The target is a DNA-binding protein from Thermosphaera aggregans.

Target sequence: MEKDIEKLKKEIISLIDESTLPVIKEAFYSNPDVEAVMEKLYEQWESNNHAGIPLDYATYEELLLLHKVAKKVVNSPHEELSRSRMRRAMGLPEKTEEKKSGWKRLFKKA

Starting antibody Fv, numbered sequentially along each chain: VH: QVKLVESGGGVVQPGRSLRLSCEASGFTFGSDSSHWVRQAPGKGLEWVAVIGSSGSKKYYADSVKGRFTISRDNSKNTVFMQMDSLRAEDTAVYYCHRIEFPGGRFFFYWGQGTLVTVSS VL: DIQMTQSPSTLSASVGDRVTITCRASQSVSDYLAWYQQKAGKAPKLLIYKATYLESGVPSRFSGSGSETDFTLTISSLQPDDVATYYCQQYYSPEWTFGQGTKVEIK

Predicted complex (target, then binder):
Amino acid sequence: MEKDIEKLKKEIISLIDESTLPVIKEAFYSNPDVEAVMEKLYEQWESNNHAGIPLDYATYEELLLLHKVAKKVVNSPHEELSRSRMRRAMGLPEKTEEKKSGWKRLFKKA
Amino acid sequence: QVKLVESGGGVVQPGRSLRLSCEASGFTFGSDSSHWVRQAPGKGLEWVAVIGSSGSKKYYADSVKGRFTISRDNSKNTVFMQMDSLRAEDTAVYYCHRIEFPGGRFFFYWGQGTLVTVSS
Amino acid sequence: DIQMTQSPSTLSASVGDRVTITCRASQSVSDYLAWYQQKAGKAPKLLIYKATYLESGVPSRFSGSGSETDFTLTISSLQPDDVATYYCQQYYSPEWTFGQGTKVEIK
Repeated sequence: MEKDIEKLKKEIISLIDESTLPVIKEAFYSNPDVEAVMEKLYEQWESNNHAGIPLDYATYEELLLLHKVAKKVVNSPHEELSRSRMRRAMGLPEKTEEKKSGWKRLFKKA
Repeated sequence: QVKLVESGGGVVQPGRSLRLSCEASGFTFGSDSSHWVRQAPGKGLEWVAVIGSSGSKKYYADSVKGRFTISRDNSKNTVFMQMDSLRAEDTAVYYCHRIEFPGGRFFFYWGQGTLVTVSS
Repeated sequence: DIQMTQSPSTLSASVGDRVTITCRASQSVSDYLAWYQQKAGKAPKLLIYKATYLESGVPSRFSGSGSETDFTLTISSLQPDDVATYYCQQYYSPEWTFGQGTKVEIK
């Protein structure tokens, strides 16, 4: 169990966070299921004084979900990732600054 | 908020070496792509190199490949660029640049630059 | 490498004019396109990311449009503070490329 947790975290980091390709990161982090999980993890990480990394706060089930999406993303053609993301965003204001997300405030410029 | 400070620039003769450093302060996520971008006097911006967050993925512009090496020490939150066999055309202000994408938005950070002058 | 071609190289306009700068990529970069403003002796300042998103703190007279290969930066009413050199940049690939720059001047 703990051994599998560390393996899943390392694989997610290797597939997504270590990528130098914005299309990979955006496709992963903009996935609605990933966004829901990561919002929770960022809040936990913040309330623990930024100890470790956000993934350290994930349950095994959350890591399985994140890993499944990460594998799907890295195995998809980049053009398809871009099209899918743009299609999902069609109903959202593209030029509207986000004002209400708590965890995204950590990264806003002052 | 992340702040980036470059150091290590100076005046050197062709064929010599310099090592640039870019130290980051503030909250960082460990999911960044860190880049070097240079600008020769009176010229445009030229991308030089990138390193992924763990240091395992690296890419270089053709103009510097084989001569420049990007690296990082995450315990010091610092990215380096070793510049060997320097040429006059490497004269530029070197900026470090970091993109972070913490779950839904790109954040772009630039340092103020460090000048490298290569002249005979 | 993905080439980014900006047009024009230099642009002269009056205060209040609508200014348009174009950027063409040699292959699709999706919407991973940024626009920068740079004044002499300073680091580039991000204006637009993802082709159309206005960066926080940037005046609303700046806007970006386009996707894939053809992109436009528009200044709806040129102000004296907008005298600068403007660059487009693709960040679709790990090997970034910049346009050659557009110098904007007041007549």

All structures and binding changes here are computational predictions, not experimental observations.

What happens with alanine in place of light-chain Pro94, which rests against target Leu21?

Prediction: The modelled interaction is about the same, so the starting design remains the incumbent, the best so far and the basis for the next trial. Alanine only grazes target Thr20 and Leu21, suggesting that the proline contact contributes little.

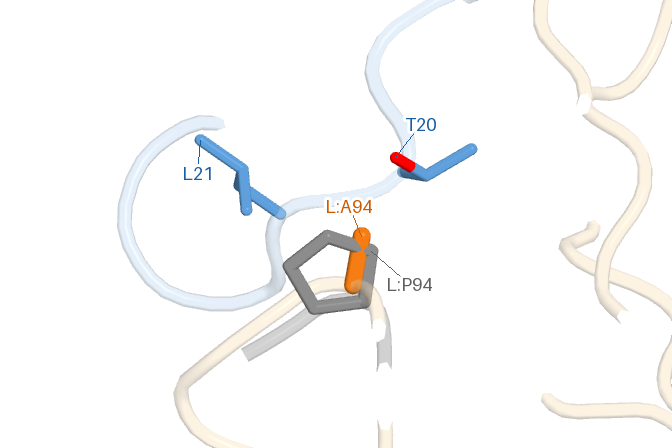
Alanine (orange) in place of light-chain Pro94 (gray), with target Thr20 and Leu21 (blue). Here and below, any dashes link polar atoms that lie close in one sampled model; the text counts only contacts that most of the models share.

What about tyrosine in place of heavy-chain Phe106, lysine in place of heavy-chain Phe107 and arginine in place of light-chain Tyr92? The first phenylalanine meets target Pro22 and Glu26, the second meets the target's own Phe107 and Lys108, and Tyr92 makes only glancing contacts.

Prediction: The modelled interaction gets weaker. The new tyrosine hydrogen-bonds to target Glu26 but leaves Pro22, lysine finds no lasting partner, and light-chain Asp31 loses its salt bridge to target Arg85. Any of these losses could contribute.

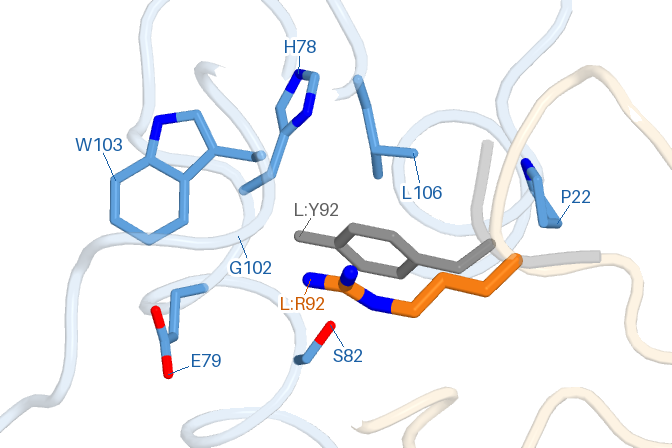
Arginine in place of light-chain Tyr92, with target residues including Pro22, His78, Glu79 and Ser82.

Heavy-chain Val50 touches target Thr20, and light-chain Tyr91 touches target Pro22. What follows from glycine in place of each?

Prediction: The modelled interaction becomes far weaker, and the binder cannot be placed reliably. Removing both side chains probably strips support from this target loop, though the trial cannot separate their effects.

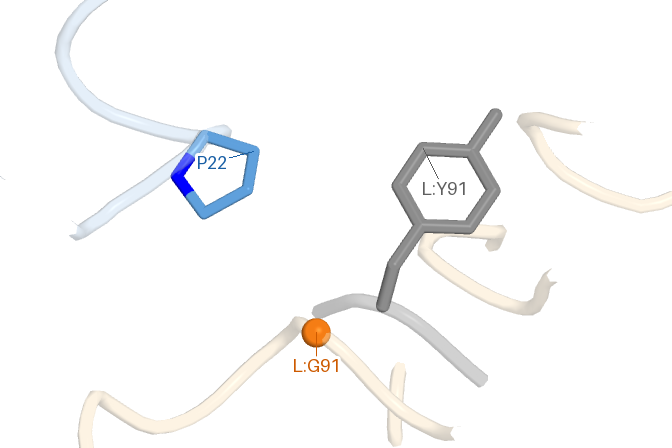
Glycine in place of light-chain Tyr91, with target Pro22.

How does the design fare with arginine in place of heavy-chain Ser31 and methionine in place of light-chain Tyr32? The serine touches target Asp17 and makes a backbone hydrogen bond to Lys25. The tyrosine lies against target Pro22, Val23 and Glu26, hydrogen-bonding to the last.

Prediction: A much weaker modelled interaction results, with no dependable bound arrangement to inspect. Arginine may crowd its site, or methionine may be a poor substitute for a ring that both packs and hydrogen-bonds.

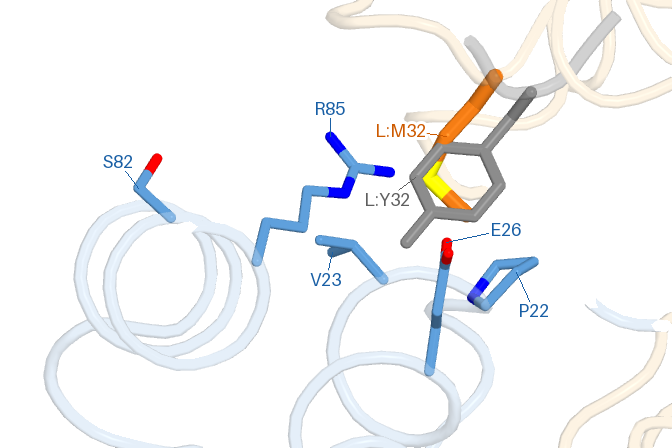
Methionine in place of light-chain Tyr32, with target Pro22, Val23, Glu26, Ser82 and Arg85.

Heavy-chain Asp32 only brushes target Asp17 and Lys25. What does phenylalanine do in its place?

Prediction: It weakens the modelled interaction. The ring finds no stable contact, and heavy-chain Ser31 loses its backbone hydrogen bond to target Lys25, perhaps because the added bulk disturbs the binder loop.

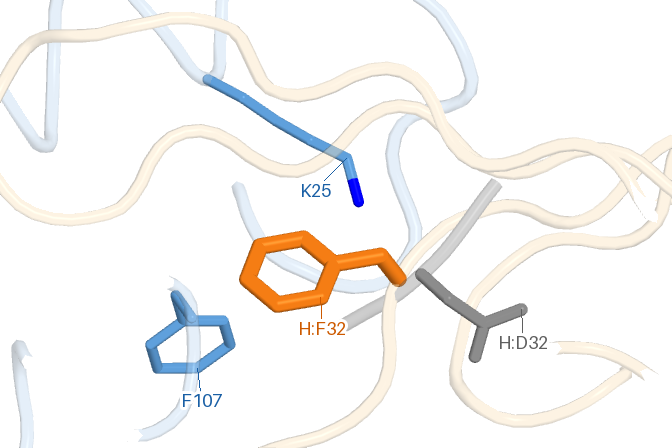
Phenylalanine in place of heavy-chain Asp32, with target Lys25 and Phe107.

What about leucine in place of heavy-chain Ser54, a CDR-H2 residue that touches and hydrogen-bonds to target Glu18?

Prediction: The modelled interaction gets stronger, and this design becomes the incumbent. Leucine reaches target Ile13 while staying against Glu18, and heavy-chain positions 53, 54 and 56 gain backbone hydrogen bonds to that glutamate. The benefit may come from a better-seated loop as much as from the added nonpolar contact.

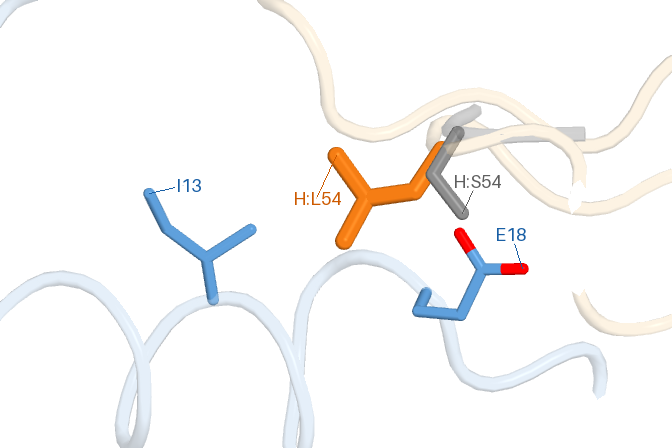
Leucine in place of heavy-chain Ser54, with target Ile13 and Glu18.

Heavy-chain Ser31 now hydrogen-bonds to target Asp17 as well as Lys25, while heavy-chain Phe101 lies along target Lys25, Glu26 and Tyr29. What comes of asparagine in place of Ser31 and tyrosine in place of Phe101?

Prediction: Together they strengthen the modelled interaction, and both are kept. Tyrosine preserves the ring's contacts, asparagine retains all but the hydrogen bond to target Asp17, and heavy-chain Ser33 gains one to target Lys25. This exchange does not clearly explain the gain.

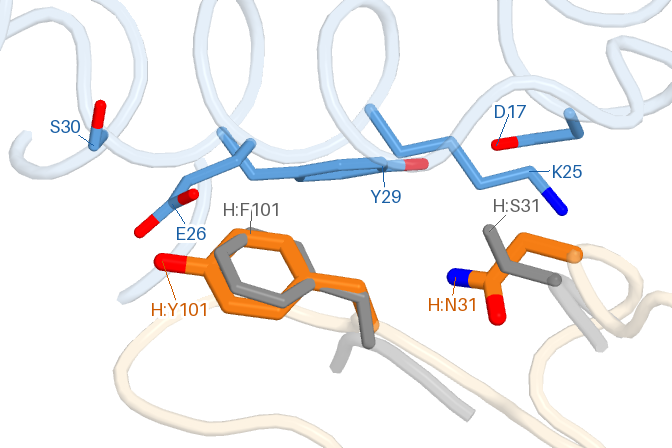
Tyrosine in place of heavy-chain Phe101 and asparagine in place of heavy-chain Ser31, with target Asp17, Lys25, Glu26, Tyr29 and Ser30.

What happens with isoleucine in place of both heavy-chain Phe29 and Gly103, plus glycine in place of light-chain Lys50? Phe29 contacts target Tyr42, Trp45 and Phe107, and Gly103 skims target Tyr29 and Trp103. Lys50 forms a salt bridge with target Glu26 but sits near the like-charged Arg85.

Prediction: The modelled interaction is weaker, and the incumbent stays. Ile29 keeps the aromatic partners, and Ile103 gains contacts along the target helix from Glu35 to Tyr42. However, the light chain loses its salt bridges to target Glu26 and Arg85. Those losses together, or strain from replacing a flexible loop glycine, may outweigh the extra packing.

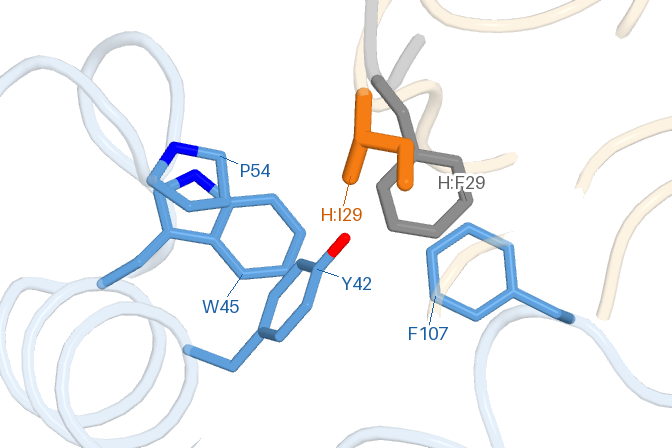
Isoleucine in place of heavy-chain Phe29, with target Tyr42, Trp45, Pro54 and Phe107.

Heavy-chain Gly30 grazes target Asp17, while heavy-chain Asn31 rests against it and bonds to target Lys25. What of asparagine in place of Gly30 and aspartate in place of Asn31?

Prediction: This pair weakens the modelled interaction. Asn30 makes only faint contacts, and Asp31 puts a negative charge beside target Asp17, making repulsion a likely cause. Hydrogen bonds from heavy-chain Ser33 and Pro102 to the target also disappear.

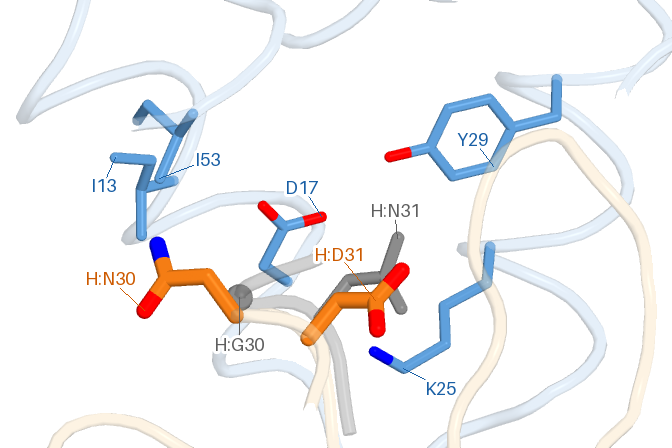
Aspartate in place of heavy-chain Asn31 and asparagine in place of heavy-chain Gly30, with target Ile13, Asp17, Lys25, Tyr29 and Ile53.

What follows from histidine in place of heavy-chain Gly30, alanine in place of heavy-chain Gly104 and glutamate in place of light-chain Pro94? Gly30 lightly meets target Asp17, Gly104 brushes target Trp103 and Lys104, and Pro94 sits against target Leu21.

Prediction: The modelled interaction grows stronger, and all three replacements enter the incumbent. Alanine reaches target Phe107, glutamate keeps the Leu21 contact, and histidine has no consistent partner. Heavy-chain Ser33 trades its bond to target Lys25 for contact with Thr20. The added packing may help, but no single replacement can take the credit.

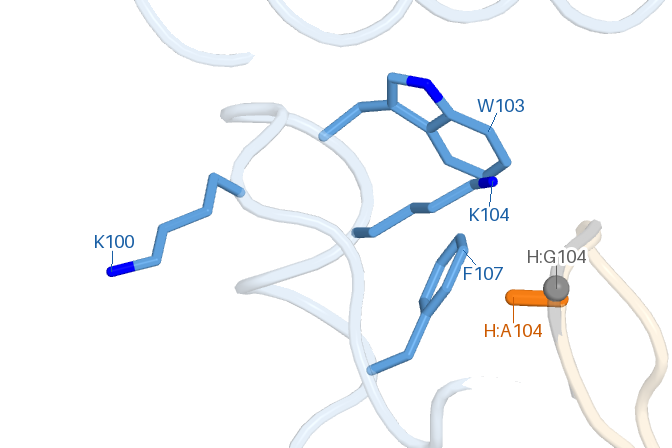
Alanine in place of heavy-chain Gly104, with target Lys100, Trp103, Lys104 and Phe107.

Heavy-chain Ser53 hydrogen-bonds with target Asp17 and Glu18. What does threonine do in its place?

Prediction: The modelled interaction hardly changes, and serine stays. Threonine exchanges the bond to target Asp17 for packing, while heavy-chain Gly55 loses a backbone bond to target Glu18. The gain and losses may roughly cancel.

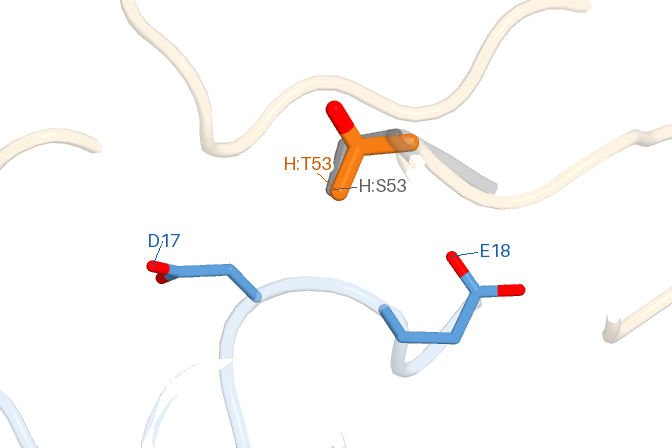
Threonine in place of heavy-chain Ser53, with target Asp17 and Glu18.

How about valine in place of heavy-chain Leu54, which contacts target Ile13 and Glu18, with serine in place of light-chain Lys50, the salt-bridge partner of target Glu26?

Prediction: The modelled interaction holds about level, and neither is adopted. Valine keeps only the backbone bond to target Glu18, serine has no lasting contact, and heavy-chain His30 and Asn31 pick up target Ile53 and Tyr29, respectively. Neither leucine's packing nor that salt bridge seems indispensable, although the new contacts may compensate.

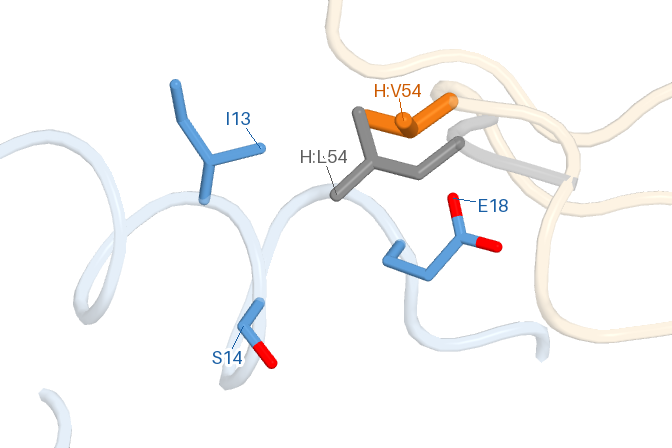
Valine in place of heavy-chain Leu54, with target Ile13, Ser14 and Glu18.

Heavy-chain Gly103 skims target Tyr29, Trp103 and Phe107, while light-chain Ser56 has no regular partner. What happens with aspartate in place of Gly103 and glycine in place of Ser56?

Prediction: The modelled interaction weakens. The binder shifts, aspartate only grazes target Tyr29, and heavy-chain Tyr101 moves off target Glu26 and Tyr29 onto Pro22. Both trials replacing Gly103 lose ground, hinting that CDR-H3 needs glycine's flexibility, though neither isolates it.

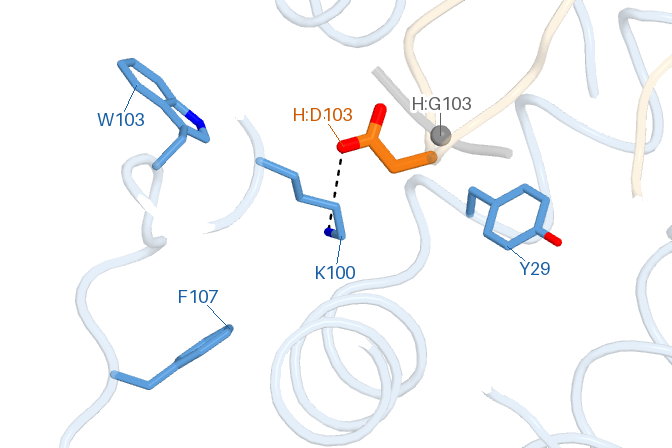
Aspartate in place of heavy-chain Gly103, with target Tyr29, Lys100, Trp103 and Phe107.

What does aspartate do in place of light-chain Glu94, which lies against target Leu21?

Prediction: It leaves the modelled interaction much the same, so glutamate remains. The shorter acid keeps target Leu21 and adds a hydrogen bond to Thr20. As with alanine earlier, this position appears tolerant.

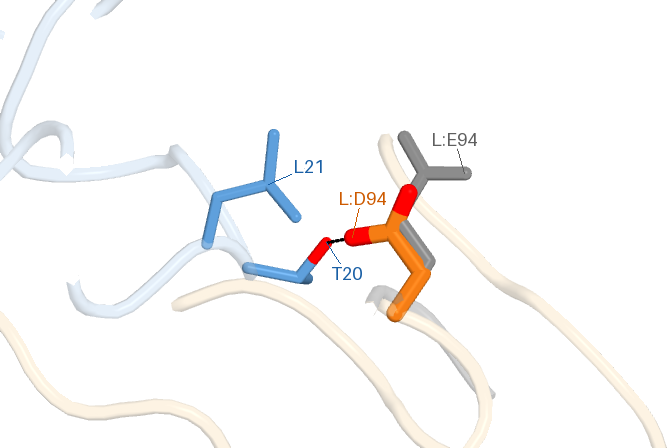
Aspartate in place of light-chain Glu94, with target Thr20 and Leu21.

Heavy-chain Ser56 hydrogen-bonds to target Glu18 through both backbone and side chain. What comes of histidine in its place?

Prediction: There is little change in the modelled interaction, and the incumbent stands. Histidine keeps the backbone bond and lays its ring against target Glu18. That may offset the loss of the hydroxyl bond and of a backbone bond from heavy-chain Ser53.

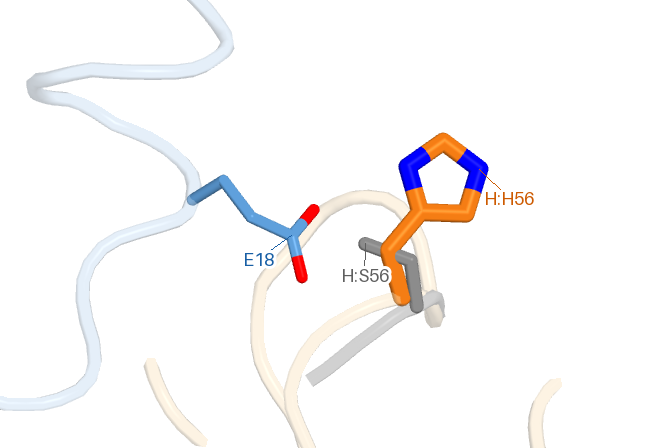
Histidine in place of heavy-chain Ser56, with target Glu18.

What about arginine in place of heavy-chain Pro102 and asparagine in place of heavy-chain Phe106? The proline touches target Phe107 and has a backbone hydrogen bond to Tyr42, while the phenylalanine covers target Pro22 and Glu26.

Prediction: A stronger modelled interaction makes this the incumbent. Arginine forms a salt bridge with target Glu39 and lies against Tyr42, while asparagine hydrogen-bonds to target Glu26. Heavy-chain residues 30 to 32 also gain contacts. A positive charge and an amide plausibly suit this acidic surface, though their separate contributions are unknown.

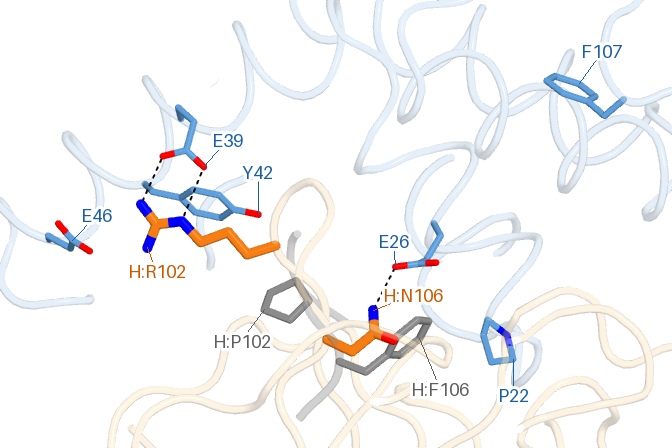
Arginine in place of heavy-chain Pro102 and asparagine in place of heavy-chain Phe106, with target residues including Pro22, Glu26, Glu39 and Tyr42.

What follows from leucine in place of heavy-chain Phe29, asparagine in place of light-chain Tyr32 and aspartate in place of light-chain Tyr91? Phe29 meets target Tyr42 and Trp45, and both tyrosines touch target Pro22. Tyr32 also contacts target Val23 and hydrogen-bonds to Glu26 and Arg85.

Prediction: The modelled interaction gets weaker, and the incumbent is kept. Aspartate still reaches target Pro22, but leucine loses its hold, asparagine makes only faint contacts, and heavy-chain Arg102 loses its salt bridge. Despite new contacts from heavy-chain Phe27 and His30, the smaller side chains probably cannot cover the surface as the rings do.

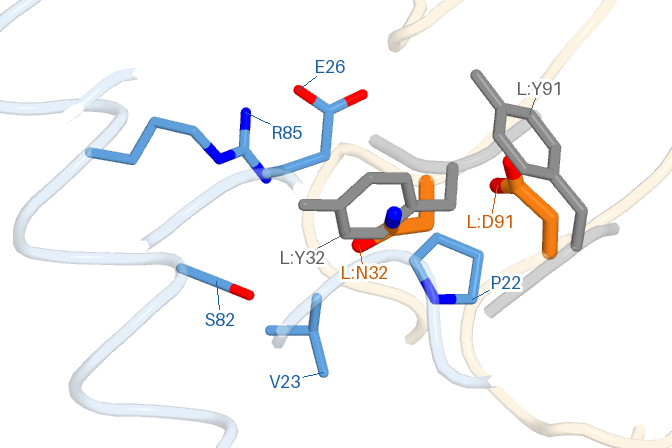
Asparagine in place of light-chain Tyr32 and aspartate in place of light-chain Tyr91, with target Pro22, Val23, Glu26, Ser82 and Arg85.

The best design overall carries heavy-chain His30, Asn31, Leu54, Tyr101, Arg102, Ala104 and Asn106, together with light-chain Glu94. Its modelled interaction is far stronger than the starting design's, and its interface is predicted with confidence.

Final sequence: VH: QVKLVESGGGVVQPGRSLRLSCEASGFTFHNDSSHWVRQAPGKGLEWVAVIGSLGSKKYYADSVKGRFTISRDNSKNTVFMQMDSLRAEDTAVYYCHRIEYRGARNFFYWGQGTLVTVSS VL: DIQMTQSPSTLSASVGDRVTITCRASQSVSDYLAWYQQKAGKAPKLLIYKATYLESGVPSRFSGSGSETDFTLTISSLQPDDVATYYCQQYYSEEWTFGQGTKVEIK

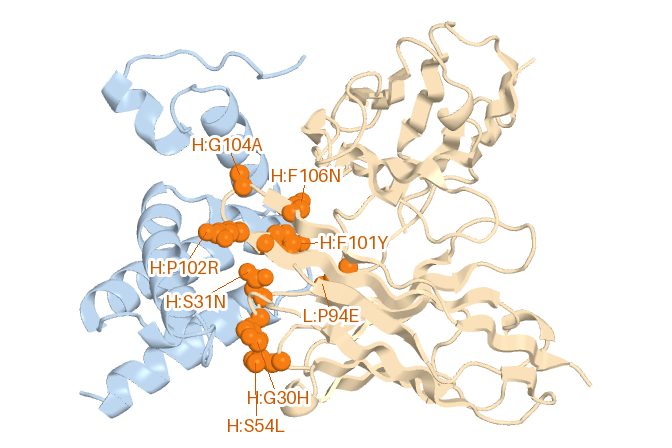
The whole final complex, with the target pale blue, the binder pale orange and side chains that differ from the start as orange spheres.

What, then, does this target want from a binder? The predictions favor aromatic rings over its stretch from Pro22 to Tyr29, supplied by light-chain Tyr32 and Tyr91 and heavy-chain Tyr101. Heavy-chain Phe29 adds nonpolar contact with target Tyr42 and Trp45, and heavy-chain Val50 supports target Thr20. Heavy-chain residues 53 to 57 hold target Glu18 through backbone hydrogen bonds, with a nonpolar side chain favored at position 54.

Around these contacts, the predictions favor matched polar groups: a neutral amide at heavy-chain 31 beside target Asp17, a positive charge at heavy-chain 102 for target Glu39, a small hydrogen-bond donor at heavy-chain 106 for target Glu26, and an acid at light-chain 31 for target Arg85. Light-chain 94 accepts varied side chains, and heavy-chain 53 and 56 allow some change.

The predictions argue against a bulky ring at heavy-chain 32. Less certainly, because these replacements come in groups, they also argue against removing light-chain Tyr32 or Tyr91, placing a charged residue at heavy-chain 31, or giving heavy-chain Gly103 a side chain.